# Mutating a nanobody against a recombinase catalytic domain

A phenylalanine on one of the target's helices stands out at this site, with CDR1, CDR2 and framework residues of the starting nanobody gathered around it. The target is a bacterial resolvase/invertase-type recombinase catalytic domain-containing protein. Every structure and outcome here is a computed prediction, and none comes from an experiment.

Target: MAKIGYARVSTTDQNLDRQLEQLKHVDRLFQEAVSGVSKDRPQLKAMLDYIREGDIVVVTELERLGRNNQELTEVMNQIQTKGATLEVLNLPTFEGLKMIT

Starting nanobody: EVQLVESGGGLVQPGGSLTLSCAASGSTSGILAMAWYRQAPGKKRELVAGITNGGRTEYMDSVKGRFTISRDNAKNSVYLQMNSLRAEDTAVYYCAALVVISLHDYEDYWGQGTLVTVSS

Computed backbone of the complex, before any changes:
Amino acid sequence: MAKIGYARVSTTDQNLDRQLEQLKHVDRLFQEAVSGVSKDRPQLKAMLDYIREGDIVVVTELERLGRNNQELTEVMNQIQTKGATLEVLNLPTFEGLKMIT
Amino acid sequence: EVQLVESGGGLVQPGGSLTLSCAASGSTSGILAMAWYRQAPGKKRELVAGITNGGRTEYMDSVKGRFTISRDNAKNSVYLQMNSLRAEDTAVYYCAALVVISLHDYEDYWGQGTLVTVSS
């Protein structure tokens, strides 16, 4: 059981350092710096091939996994099919969404 | 759609212990966190404890050191170990799940609740 990080920024966005700091305790890190949101993501594909049952996939925000709902759903389904789970570090707090009310 | 089923509630004396369980079923791939809430008569529902898929926990101040939340990701289940129970812990306890619906849309699902009564 391992924590598998994924980090992605465009080459014009310097947020990679923030993502790497938040992900510094994962067991394996896959990272890419690509231009634009809709570019190919070979490291995401490699991460999805690498993970196995019991692993925890860690990202800072959901949008690192996909630009739109279709891409997100495809990635989340692949994670589930491998028997892995998803951890999103910058979730709203338990008080920040509908769970309080 | 996610269904949540709580169990383990009951009557216990002050100082006693109970373990609550919550099992999630249905479309569970989108669950990112699960939590226990409680609602006492005449009071608002309040967060008791929460846990993320990665094991990060939060507790309300009045239960820290007495309650422990835990999660079994393989079973999509969470547990609340309640020790040193007090009369003020009497409430209906609800399991809740934070589920991603879309990139910017989250939904919370709730169980039916299990009653915990702490009384001599």
């Amino acid at each position: 059981m391992a924590k598998i990080g994924y980090a992605r920024v465009s080459t014009t966005d310097q947020n990679l350092d923030r993502q790497l700091e938040q992900l510094k305790h994962v067991d394996r890190l896959f990272q890419e710096a690509v231009s634009g949101v809709s570019k190919d993501r070979p490291q995401l594909k490699a991460m999805l091939d690498y993970i196995r049952e019991g692993d925890i996939v860690v990202v800072t925000e959901l949008e690192r996994l996909g630009r739109n709902n279709q891409e997100l759903t495809e990635v989340m389904n692949q994670i589930q099919t491998k028997g892995a789970t998803l951890e999103v570090l910058n979730l709203p707090t338990f008080e920040g969404l509908k769970m309080i009310t | 759609e996610v269904q949540l089923v709580e169990s383990g509630g009951g009557l216990v004396q002050p100082g006693g212990s109970l373990t609550l369980s919550c099992a999630a079923s249905g479309s569970t791939s989108g669950i990112l966190a699960m939590a226990w809430y409680r609602q006492a008569p005449g009071k608002k529902r309040e967060l008791v404890a929460g846990i993320t898929n990665g094991g990060r926990t939060e507790y309300m101040d009045s239960v820290k050191g007495r309650f422990t939340i835990s999660r079994d990701n393989a079973k999509n289940s969470v547990y609340l170990q309640m020790n040193s129970l007090r009369a003020e812990d009497t409430a209906v306890y609800y399991c809740a799940a934070l589920v991603v619906i879309s990139l910017h849309d989250y939904e919370d699902y709730w169980g039916q609740g299990t009653l915990v009564t702490v009384s001599s």

Numbering is sequential along each chain, with no antibody scheme. Mutations are always in the binder and are made on the template, meaning the best design so far.

## Design 1: L98->V + V100->I

In CDR3, L98 rests on target L91 and L97, and V100 on target L62 and M76. The pair scores below the template. The isoleucine adds target L72, but V98 loses target L91, a loss that may outweigh the gain.

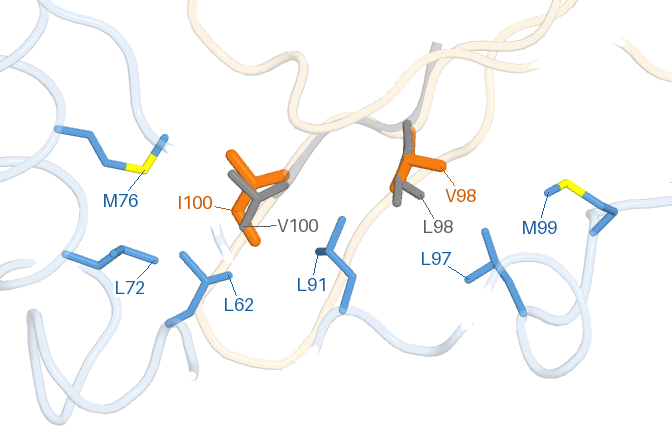
L98->V + V100->I near target L62, L72, M76, L91 and L97, with old side chains gray, new ones orange and target residues blue. Here and below, any dashes link polar atoms that lie close in one sampled model; a bond that most other predictions lack is treated as absent in the text.

## Design 2: T28->V

T28 in CDR1 only grazes target Q80. The mutation is predicted to be harmless but no improvement, so the template stays. Valine grazes the same residue and, although a few contacts change elsewhere, the threonine hydroxyl appears dispensable.

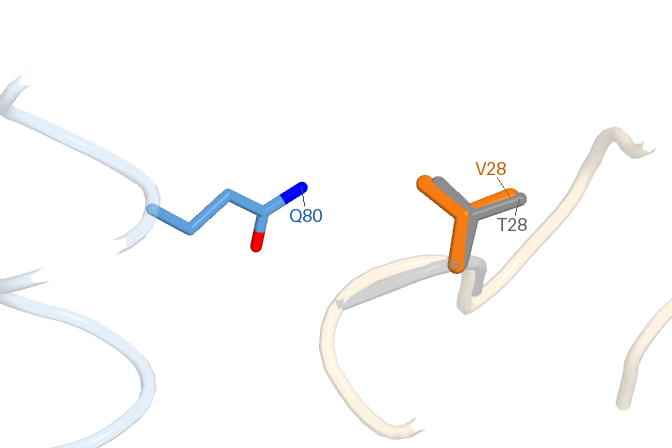
T28->V beside target Q80.

## Design 3: T52->R + S102->L

T52 in CDR2 hydrogen-bonds to target E87, while S102 in CDR3 brushes target N69 and L72. Predicted affinity is lower. R52 reaches target F94 and the L89 backbone, and L102 meets target N69. However, binder positions 52 and 54 both lose their bonds to E87, which may be the greater cost.

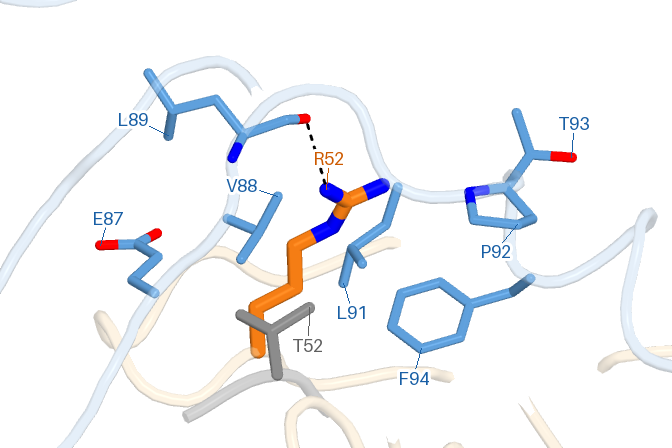
T52->R near target E87, L89 and F94.

## Design 4: L32->A + A33->L

In CDR1, L32 sits against target L86, V88 and L91, and A33 against target F94. This design is predicted to bind worse. L33 adds target L97, but A32 retains only a faint touch on L91. Bulk next door probably cannot make up for uncovering this hydrophobic patch.

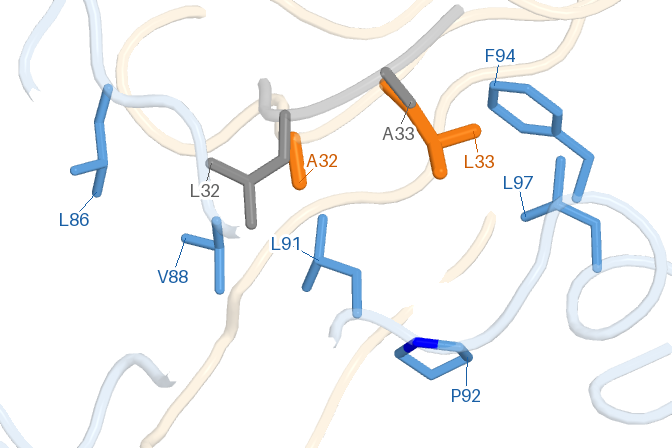
L32->A + A33->L among target L86, V88, L91, F94 and L97.

## Design 5: G50->D + L103->G

G50 in CDR2 lies at the edge of target F94. L103 in CDR3 contacts target L62, E63 and L72, and its backbone bonds to target N69. The design scores far below the template and cannot be placed reliably on the target. Either a charge beside an aromatic ring or the loss of leucine packing could be responsible.

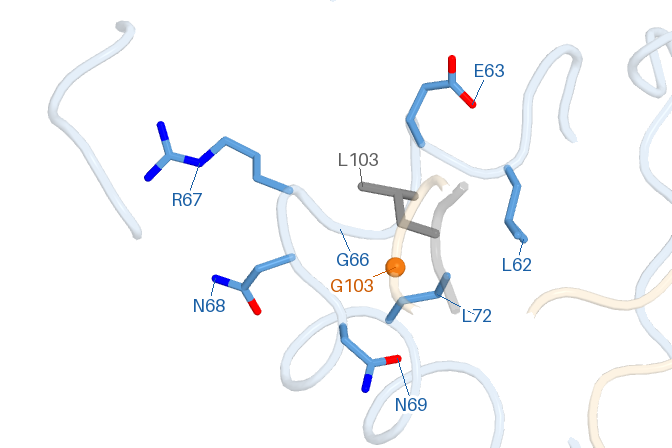
L103->G with target L62, E63, N69 and L72.

## Design 6: T28->I + G54->S

T28 has little contact with target Q80, whereas the backbone of G54 in CDR2 bonds to target E87. By the model, this design is less likely to bind. Its pose is too uncertain for contacts to explain why.

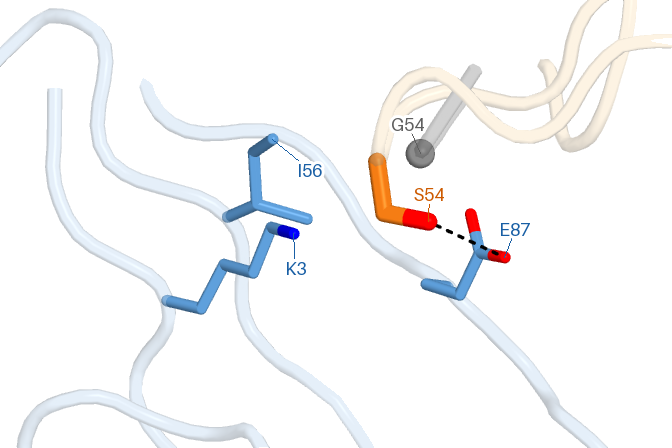
G54->S near target K3, I56 and E87.

## Design 7: G50->F + L103->Y

Aromatic rings replace G50, near target F94, and L103, which lies on target L62, E63 and L72. The combination is predicted to be harmful, and the starting nanobody remains the template. F50 meets target I100, while Y103 lies along target E63 and R67 to N69. The pose moves, and CDR1 loses contacts with target Q80 and L86, suggesting that the added bulk displaces the binder.

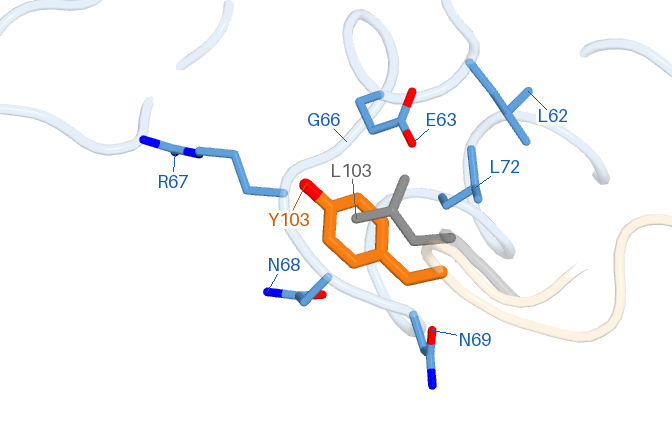
L103->Y among target L62, E63, R67, N68, N69 and L72.

## Design 8: G30->W + E58->G

G30 in CDR1 scarcely reaches target M76, and E58 in CDR2 leans on target F94. Predicted affinity is higher, and this becomes the template. W30 covers target T73 and M76, while G58 only skims target M99 and I100. In a shifted pose, binder R56 gains target L89 and T101, though some contacts go, including binder Y37's bond to the F94 backbone. A broad ring on the helix plausibly helps, but removing the glutamate may contribute too.

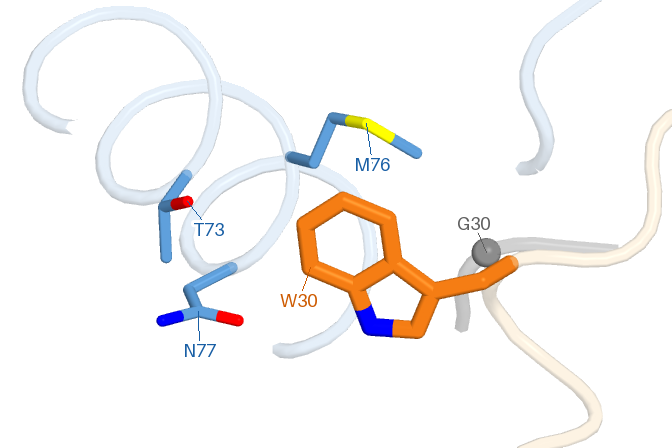
G30->W against target T73, M76 and N77.

## Design 9: Y106->Q

In the new template, Y106 of CDR3 touches target L62 and P92. The mutation is predicted to be helpful and is carried forward. Q106 keeps L62, binder V100 regains target M76, and binder R56 bonds to the target L89 backbone, while L98 loosens from target L91. The slimmer, flexible side chain may let nearby residues settle better.

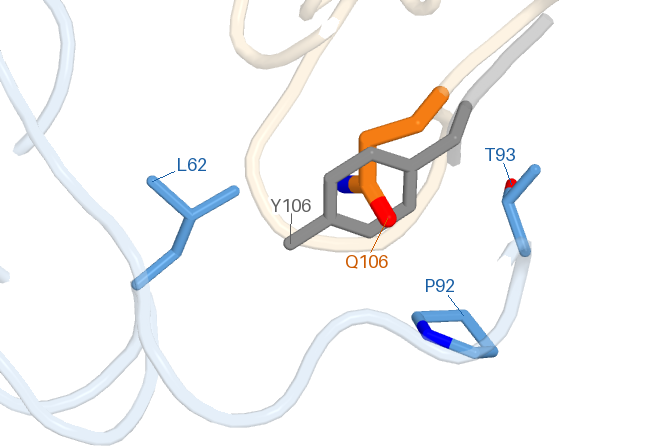
Y106->Q near target L62, P92 and T93.

## Design 10: S29->Y

S29 in CDR1 rests against target Q80. The design scores level with the template and is not kept. Tyrosine spreads over target M76, I79 and Q80 and bonds to the Q80 backbone, but binder N53 loses its backbone bond to target E87. Gain and loss may cancel.

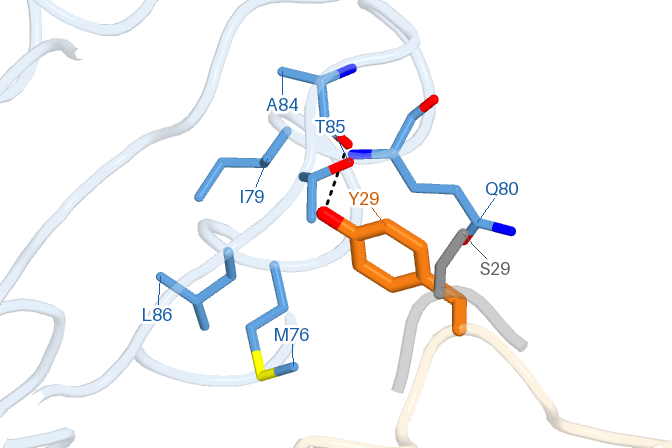
S29->Y beside target M76, I79 and Q80.

## Design 11: L98->G

L98 in CDR3 now makes only glancing contact with target L91. With glycine there, predicted affinity is far lower. G98 hardly reaches target F94, binder V100 loses target M76, and Q106 loses target L62. These losses along the loop suggest that leucine supports the shape of CDR3, which would also fit the earlier design with valine here.

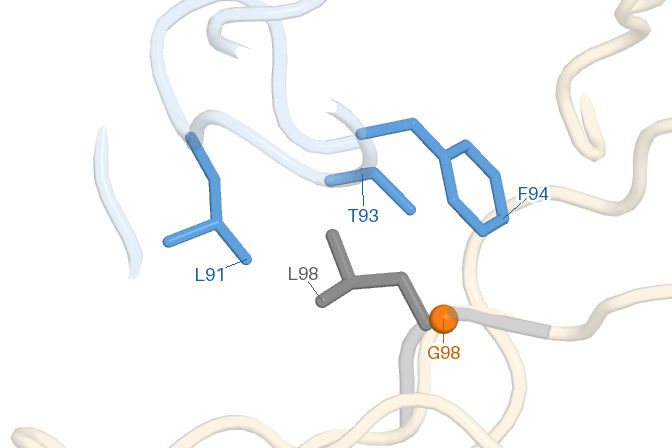
L98->G near target L91, T93 and F94.

## Design 12: T57->N

T57 in CDR2 sits at the fringe of target M99 and I100. Predicted affinity is essentially unchanged, and the template stands. N57 forms a backbone-to-backbone hydrogen bond with target I100, and binder L98 picks up target T93. Neither contact seems to add much.

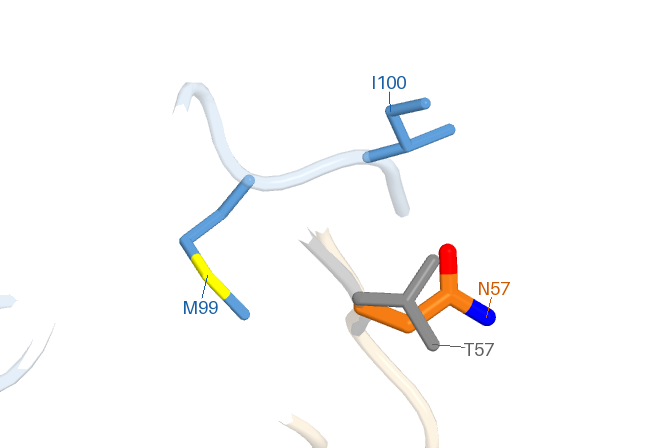
T57->N beside target M99 and I100.

## Design 13: G54->M + D108->L

G54 holds target E87 through its backbone, while D108 in CDR3 has no lasting target contact. The design is predicted to bind better and takes over as the template. M54 keeps the bond and lies across target K3, I56, V58 and E87, and L108 meets target I100. The pose shifts, trading some contacts for bonds from binder S29 to target Q80 and A84 and from Y37 to target L97. Both new side chains cover nonpolar surface, so either could drive the gain.

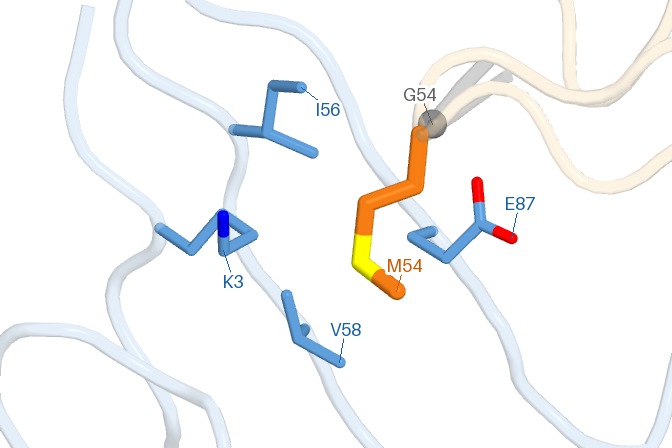
G54->M over target K3, I56, V58 and E87.

## Design 14: L32->W + R56->F

L32 occupies the patch formed by target L86, V88 and L91. R56 in CDR2 makes a salt bridge with target E87 and bonds to the V88 and L91 backbones. The model finds this design far less likely to bind and gives no dependable pose. Tryptophan may overfill the patch, and phenylalanine cannot supply arginine's polar interactions, but the two effects are not separated.

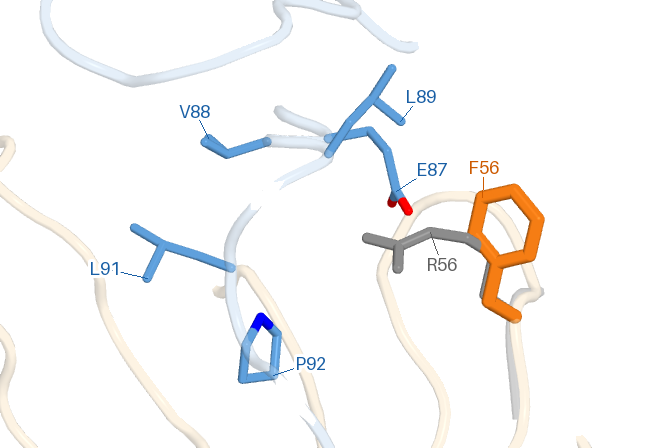
R56->F laid onto the template's pose, near target E87, V88 and L91.

## Design 15: T28->I + S29->A

T28 brushes target Q80. S29 contacts target I79 and Q80 and hydrogen-bonds to Q80 and the A84 backbone. The pair scores above the template and replaces it. A29 gives up the A84 bond but keeps the rest, and the backbones of binder G26 and I28 now bond to Q80 as well. The benefit may come from how the CDR1 main chain sits around this glutamine.

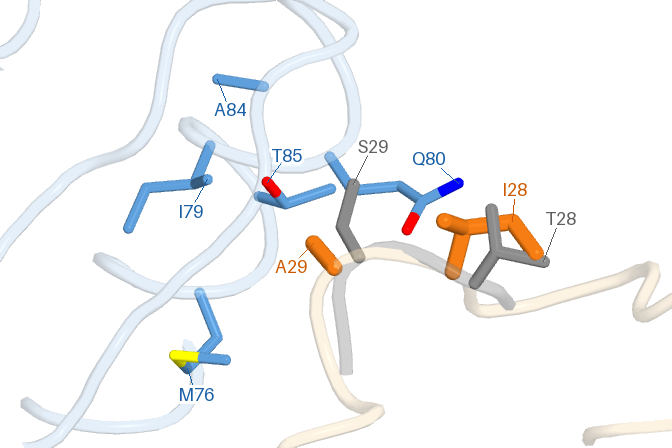
T28->I + S29->A near target I79, Q80 and A84.

## Design 16: W30->L + L108->V

W30 lies on target T73 and M76, and L108 on target I100. Shrinking both is predicted to be very harmful, so the template is retained. No trustworthy pose emerges. Reduced hydrophobic coverage is a likely cause, though each position's share is unknown.

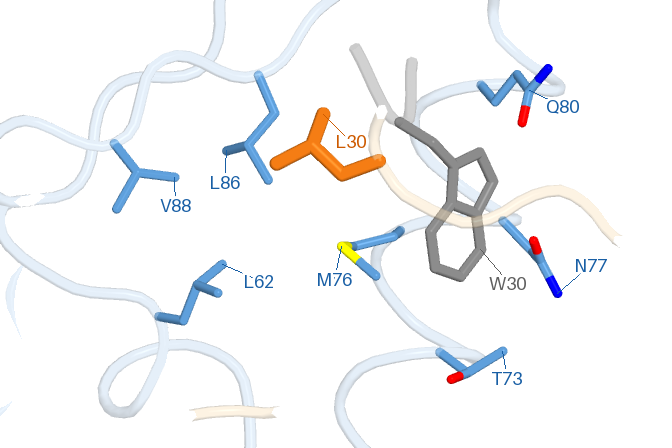
W30->L with target T73, M76 and neighboring residues.

## The best design and what the target favors

The best overall is design 15, predicted to bind far better than the start. It carries T28->I + S29->A + G30->W + G54->M + E58->G + Y106->Q + D108->L.

Final nanobody: EVQLVESGGGLVQPGGSLTLSCAASGSIAWILAMAWYRQAPGKKRELVAGITNMGRTGYMDSVKGRFTISRDNAKNSVYLQMNSLRAEDTAVYYCAALVVISLHDQELYWGQGTLVTVSS

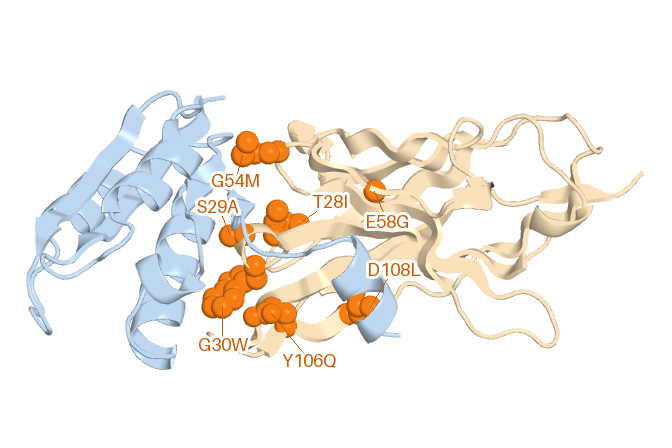
The final complex, with the target pale blue, the binder pale orange and side chains that differ from the start as orange spheres.

The predictions favor hydrophobic side chains sized to each patch: W30 on target T73 and M76, L32 on target L86, V88 and L91, M54 on target I56 and V58, L103 on target L62 and L72, and L108 on target I100. Framework L47 covers target F94. Most of these preferences rest on paired mutations, whereas leucine over glycine at binder position 98 and glutamine over tyrosine at 106 are shown singly.

They also favor preserving the polar network from binder T52, N53, M54 and R56 to target E87, along with CDR1 backbone bonds to target Q80. They argue against trimming binder W30, L32, L98 or L103, placing large rings at 32, 50 or 103, and trading bonds to E87 for contacts elsewhere. Extra contacts alone, as with tyrosine at binder position 29, need not raise predicted affinity.